The target is a thioredoxin-dependent peroxiredoxin from Thermoproteaceae, and the starting design is a 93-residue minibinder.

Target: MVKEGEEAPNFELSDHNGSTIRLSDYRGRWIVLYFFPKAFTPGCTIETKEFSRLWDELEKMGVTVFGISTDSVETQRKFAEKYGVKFKLLSDHDKNASKAYGVLGLIGMAERVTFIINPEGKVVKVIKGVKPDEHPVKALEYLRAVIKVNK

Starting design: EKKVKVNKDYKSNEDIDYPDAVQDQYLAALMEFYSEPLEPGQEKSKTYTLEGDGKTHTVTFTKRIEEDETINASAELDGKPAPVSEDEVLQAQ

A model of the two together, with the target as the first chain:
């Protein structure tokens, strides 16, 4: 699994709208990249709703949020539409990004792990082993401590 | 506050594609098993049949509740030791 201090592996994936997202194009921004096992499951729904609840504050801080799973683009689109997701959900259907981050679990699903990536493209925080609704809260808590709005 | 311990020594198996139906049944079985109450000091195992690729798969989940209420969780898939997600076990609580 990718560790704190390591370069975030690059990827090129479709988002839920069919647009191509290349991680390296987001240098200069803080990124929350949250892997989740499977769309429409209770835990993934709770986690995505909590990120959506916090999204306005994250956006005002200049933070980009990506949710990522091995679901298809079509499944991510349906998931985003049902819950009114305002950030991007990425389809890692070929599992290559999940493998590169070391979060591909058993049964071909990603493990629930959140990476915070700094503007230089390095992973600076890894969040795992907590309840689904705690991933967004802990990400925001960390980002509040490291991002100064008045600077 | 509940704590979960899982076997951490397994790497993911990237070479096996499981269809959506098998993944859905796996998650449903996990949630069913780990949501059932169990007293401290007790251990329970249950085997589930998963179908969806023209084959039958079996998963056996095991949990043991320690005196401090820590949940020890393990899984076996098709007769082989397999990791279980701490996050999914916690969610079942």
């Amino acid at each position: 699994m990718v560790k704190e201090g390591e370069e975030a592996p690059n990827f090129e994936l479709s988002d839920h709208n069919g647009s191509t997202i290349r991680l390296s194009d987001y240098r200069g921004r803080w990124i929350v990249l949250y892997f989740f096992p499977k769309a429409f499951t209770p835990g993934c729904t709770i986690e995505t709703k909590e990120f959506s609840r916090l999204w306005d504050e994250l956006e005002k801080m200049g933070v980009t949020v990506f949710g990522i799973s091995t679901d298809s683009v079509e499944t991510q689109r349906k998931f985003a539409e049902k819950y009114g997701v305002k950030f991007k959900l990425l389809s890692d259907h070929d599992k290559n990004a999940s493998k590169a981050y070391g979060v591909l679990g058993l049964i071909g699903m990603a493990e629930r792990v959140t990476f915070i990536i700094n503007p230089e493209g390095k992973v600076v925080k890894v969040i795992k082993g907590v309840k689904p609704d705690e991933h967004p809260v802990k990400a925001l808590e960390y980002l509040r401590a490291v991002i100064k709005v008045n600077k | 506050e509940k704590k979960v311990k899982v076997n951490k020594d397994y790497k993911s198996n990237e070479d096996i594609d499981y269809p959506d139906a098998v993944q859905d049944q796996y998650l449903a079985a996990l949630m069913e098993f780990y949501s059932e109450p169990l007293e401290p000091g007790q251990e329970k195992s249950k085997t589930y049949t998963l179908e969806g690729d023209g084959k039958t798969h079996t998963v056996t989940f095991t949990k043991r509740i320690e005196e401090d209420e820590t949940i020890n969780a393990s899984a076996e898939l098709d007769g082989k030791p397999a990791p279980v997600s701490e996050d999914e076990v916690l969610q079942a609580q």

The binder lies against a target loop bearing Leu104, Leu106, Ile107 and Met109. Its first helix meets this loop and target Lys38, while its second reaches target Arg112 and Pro132. All structures and binding outcomes here are computed rather than measured. Mutations are always in the binder, and each mutant is built from and compared with the template, the best design so far.

What happens with Gln23→Tyr, Asp24→Glu and Tyr26→Leu in the first helix?

Prediction: This mutant is expected to be a much weaker binder, and it has no reliable pose. In the template, Gln23 hydrogen-bonds to target Lys38 and the Ile107 backbone, Asp24 forms a salt bridge with Lys38, and Tyr26 rests on Ile107. Any of the mutations could be responsible.

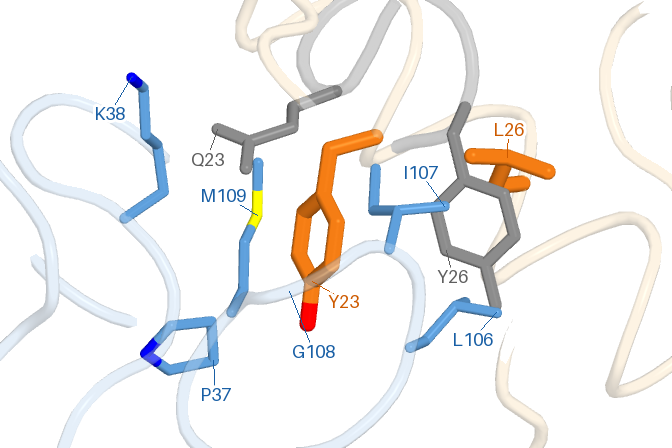
Gln23→Tyr and Tyr26→Leu near target Lys38, Ile107 and Met109, with old side chains gray, new ones orange and target residues blue. Dashes in these pictures mark polar contacts in a single prediction; the text follows the consensus of the predictions, so the two can differ.

How do Asp20→Glu, Pro83→Gly and Leu90→Lys fare?

Prediction: Together they are expected to hurt binding. Asp20, in the first helix, pairs with target Lys38, and the loop residue Pro83 lies against target Leu106. Leu90 has no consistent partner. Glutamate keeps the charge and glycine adds flexibility, but the mutant's placement is too uncertain to show what matters.

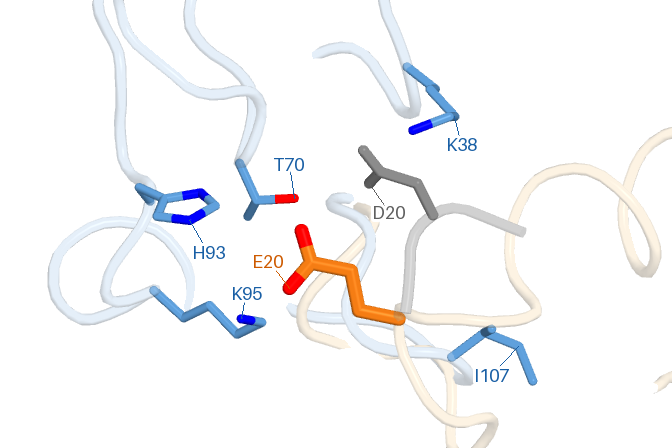
Asp20→Glu, overlaid on the template's pose, near target Lys38, His93 and Lys95.

What about Glu14→Asp, Gln23→Asn and Gln91→Asp?

Prediction: Predicted binding is far weaker, with no dependable pose. Glu14, in a loop, touches target Leu104. Gln91, in the second helix, hydrogen-bonds to target Arg112 and the Gly43 backbone. All three side chains become shorter, so Asn23 or Asp91 may fall short of the glutamines' partners.

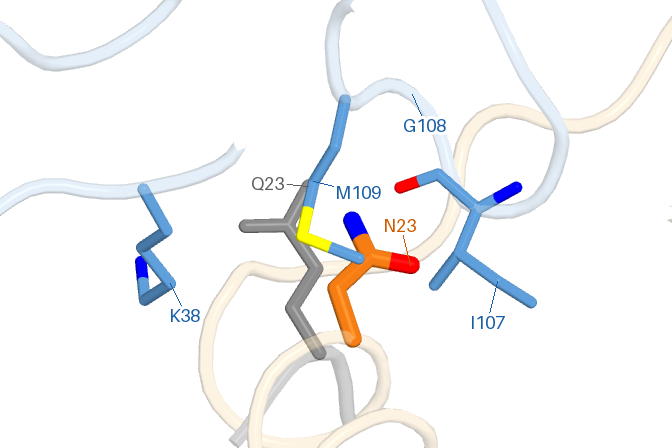
Gln23→Asn, overlaid on the template's pose, near target Lys38, Ile107 and Met109.

What does Pro83→Ala do alone?

Prediction: It is expected to enhance affinity, and this mutant becomes the template. Alanine only grazes target Leu106, where proline packed against it. Closer contact therefore cannot explain the gain, though removing the rigid ring may let the binder's loop settle differently.

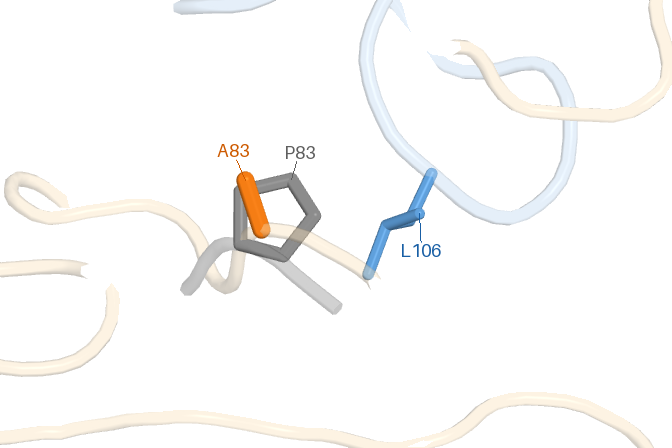
Pro83→Ala beside target Leu106.

How does the template respond to Tyr18→Gln, Val84→Ile and Gln91→Tyr?

Prediction: The mutant is predicted to bind much more weakly, and its position is unresolved. Tyr18, in a loop, covers target Ile107, Gln91 sits against target Pro132, and Val84 has no regular contact. Losing an aromatic ring over a hydrophobic residue could be costly, as could adding bulk at 91.

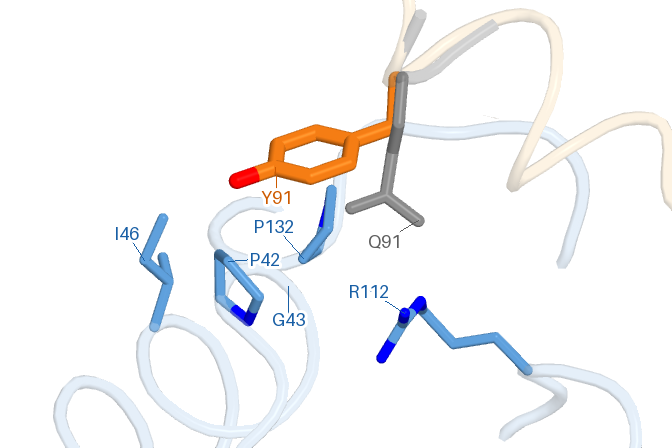
Gln91→Tyr near target Gly43, Arg112 and Pro132.

What follows from Leu27→Phe, Ser85→Pro and Val89→Leu?

Prediction: Expected affinity is sharply reduced, and no trustworthy pose emerges. Leu27, in the first helix, fits against target Lys38 and Met109, where phenylalanine may be too large. Proline removes the loop hydroxyl of Ser85, which hydrogen-bonds to target Glu111. Val89 makes no lasting contact.

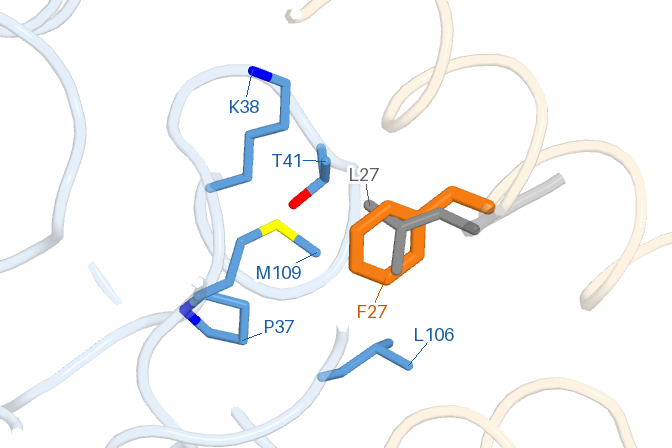
Leu27→Phe near target Lys38, Thr41 and Met109.

What is the effect of Glu14→Asp, Val59→Ile and Glu88→His?

Prediction: Predicted binding is stronger, and all three are carried forward. Asp14 only brushes target Lys99 and Leu104, giving up the salt bridge that Glu14 makes with Lys99 in the template. In the second helix, His88 exchanges a salt bridge with target Arg112 for packing on target Pro37. Strand position 59 stays off the interface. The new packing may help, but no single mutation can be credited.

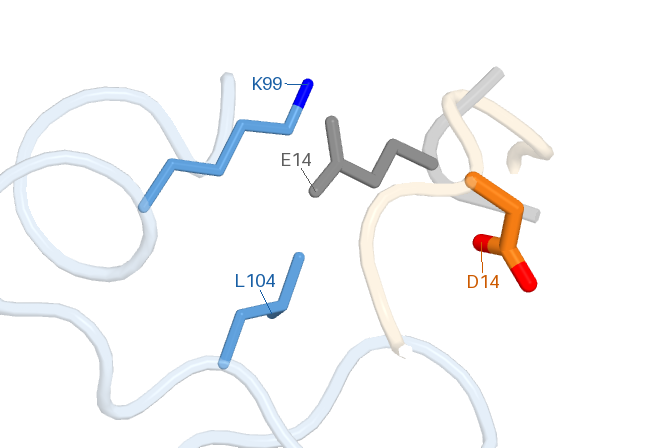
Glu14→Asp beside target Lys99 and Leu104.

How do Ala83→Phe, Ser85→Lys and Gln91→His compare?

Prediction: They are expected to hurt binding badly, and the pose is uncertain. Ala83 lightly touches target Leu106, Ser85 bonds to target Glu111, and Gln91 skims target Gly43, Arg112 and Pro132. Each replacement is bulkier, so crowding is one possible cause.

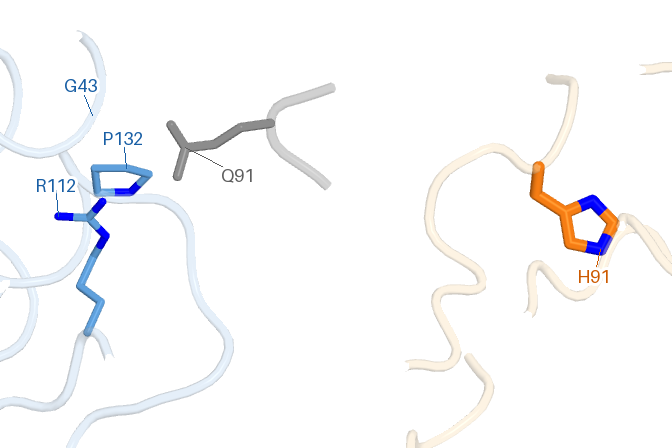
Gln91→His, overlaid on the template's pose, near target Gly43, Arg112 and Pro132.

What comes of Tyr10→Ile, Asp14→Ala and Gln23→Tyr?

Prediction: A far weaker binder is expected, with no convincing placement. The template's loop residue Tyr10 lies along target residues 104–106 and hydrogen-bonds to their backbone, while Asp14 makes only light contact. Isoleucine has no polar side-chain group, and tyrosine is unlikely to reproduce the hydrogen bonds of Gln23.

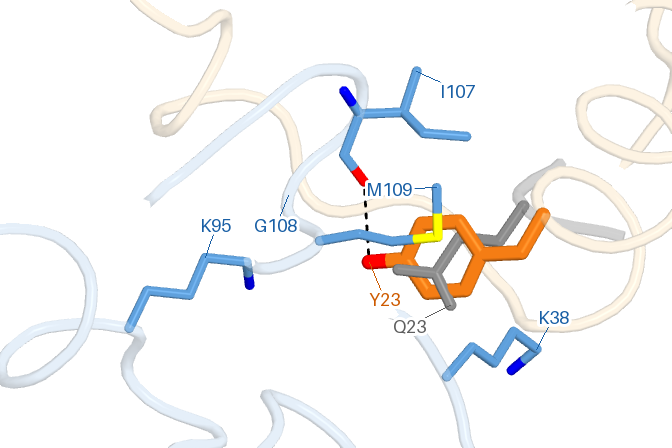
Gln23→Tyr near target Lys38, Ile107 and Met109.

What about Asp17→Ile, Asp24→Glu and Ala83→Glu?

Prediction: The combination is expected to reduce affinity. Loop position 17 shifts from grazing target Lys95 to grazing His93, and Glu24 packs more fully on target Lys38 than Asp24 does. Glu83, replacing a light touch on target Leu106, lands near target Glu111. Repulsion between these negative charges is a plausible cause.

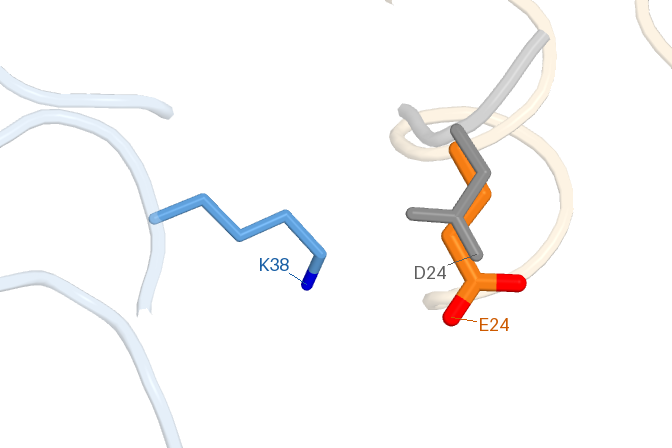
Asp24→Glu beside target Lys38.

What do Ala28→Asp, Asp53→Asn and Ala82→Gly bring?

Prediction: This mutant is predicted to bind more tightly and becomes the template. Positions 28 and 53 have no persistent target contact before or after. Strand residue Gly82 has less contact with target Leu106 than alanine had, while binder Leu77 now packs there. Removing the methyl group may make room, although that mutation is not tested alone.

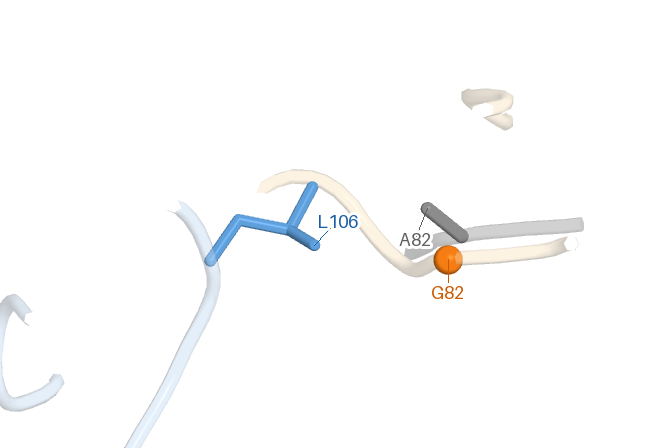
Ala82→Gly beside target Leu106.

What does Tyr26→Gln do by itself?

Prediction: Predicted binding is much weaker. The tyrosine spans target Leu106, Ile107 and Met109, whereas glutamine keeps only Ile107. Binder Ile16 also loses its backbone hydrogen bond to target Lys95. New packing by binder Leu90 on target Gly129 and Gln91 on Pro132 does not compensate, suggesting that this hydrophobic patch needs a broad ring.

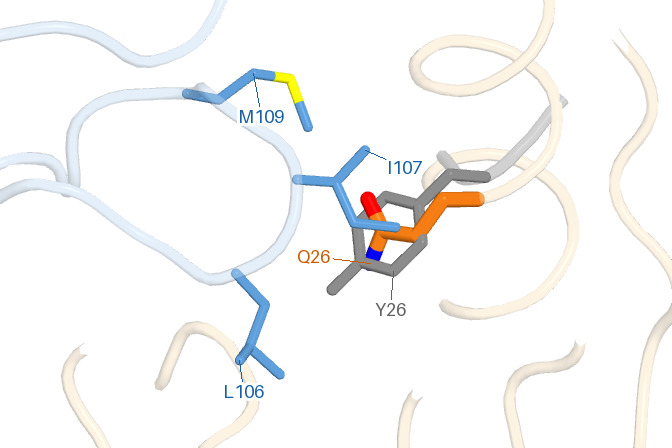
Tyr26→Gln near target Leu106, Ile107 and Met109.

How do Lys11→Leu, Leu50→Val and Ala75→Glu fare?

Prediction: They are expected to reduce affinity greatly. Loop position 11 loses slight contacts with target Gly102 and Leu104, and strand position 50 loses one with target Ile107. Glu75 presses on target Leu106, which alanine only skimmed, placing a charge against a hydrophobic side chain. Binder Asp15 loses its salt bridge with target Lys99. Other bonds appear, including salt bridges from binder Lys8 to target Glu111 and binder Glu86 to target Lys128, so the interface may be shifting.

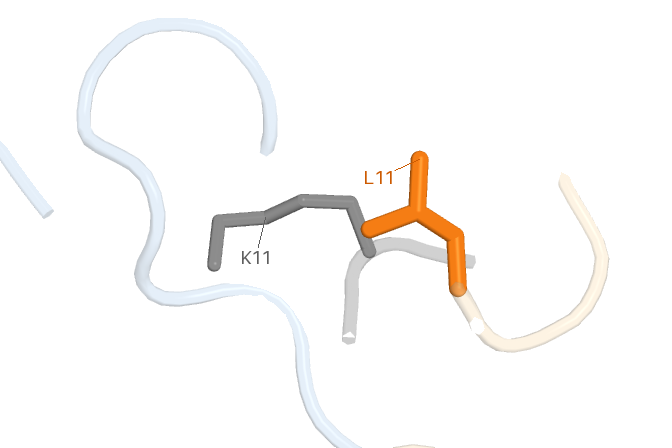
Lys11→Leu, with the template overlaid on the mutant's pose and no target residue near enough to draw.

What happens with Asp14→Leu?

Prediction: Much weaker binding is predicted. Leucine packs on target Lys99 and Leu104, which aspartate only brushed along with Lys95, but the backbone bond from binder Ile16 to Lys95 disappears. A negative charge may suit these lysines better than added hydrophobic contact.

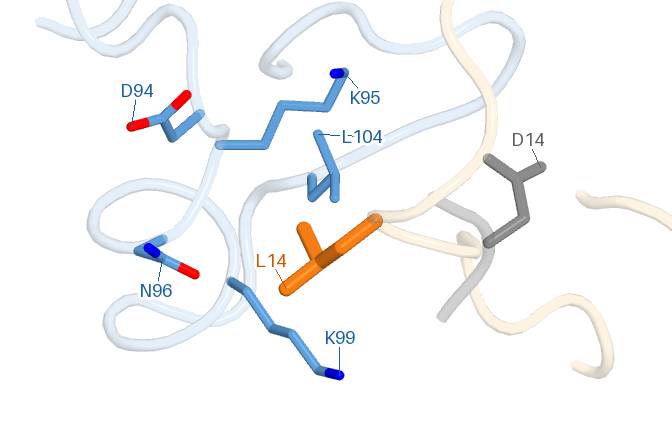
Asp14→Leu, with the template overlaid on the mutant's pose, near target Lys95, Lys99 and Leu104.

And Leu27→Ser?

Prediction: The mutant is expected to be a far weaker binder. Leucine sits against target Met109, which the small, polar serine hardly reaches, and the bond from binder Ile16 to target Lys95 is again lost. The methionine probably needs a hydrophobic partner that fits.

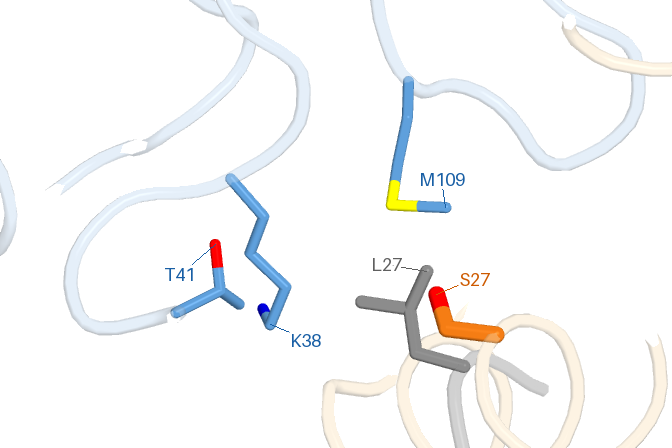
Leu27→Ser near target Lys38, Thr41 and Met109.

The best design overall carries Glu14→Asp, Ala28→Asp, Asp53→Asn, Val59→Ile, Ala82→Gly, Pro83→Ala and Glu88→His. It is predicted to bind much more tightly than the starting design, and its interface is modelled with confidence.

Final design: EKKVKVNKDYKSNDDIDYPDAVQDQYLDALMEFYSEPLEPGQEKSKTYTLEGNGKTHTITFTKRIEEDETINASAELDGKPGAVSEDHVLQAQ

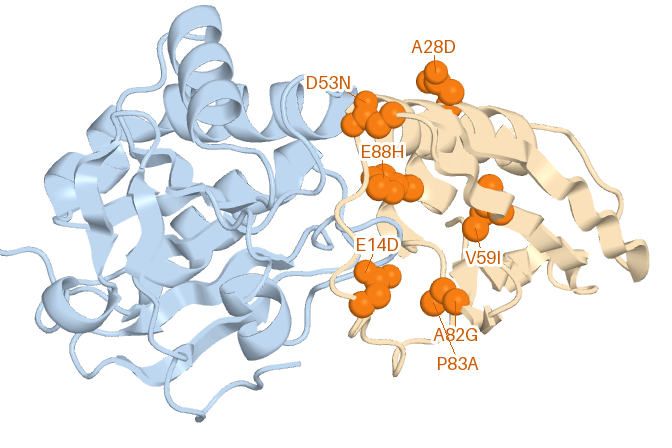
The final complex, with the target pale blue, the binder pale orange and side chains that differ from the start as orange spheres.

The predictions favor covering the target's Leu106–Met109 stretch with aromatic and hydrophobic side chains: binder Tyr10, Tyr18, Tyr26, Leu27 and Leu77. Single mutations support Tyr26 and Leu27 most directly. Gln23 adds hydrogen bonds to target Lys38 and the Ile107 backbone, and every mutant replacing it has weaker predicted binding, though always alongside other mutations.

Around this core, the predictions favor acidic residues facing the target's positive charges: binder Asp15 with Lys99, Asp20 with Lys38 and Asp87 with Arg112. They also keep backbone bonds from binder Ser12 to target Leu104 and binder Ile16 to target Lys95, with binder His88 against target Pro37. Small residues suit binder positions 82 and 83. The modelled results argue against smaller polar side chains at 26 and 27, leucine at 14 and, less certainly, a negative charge near target Glu111.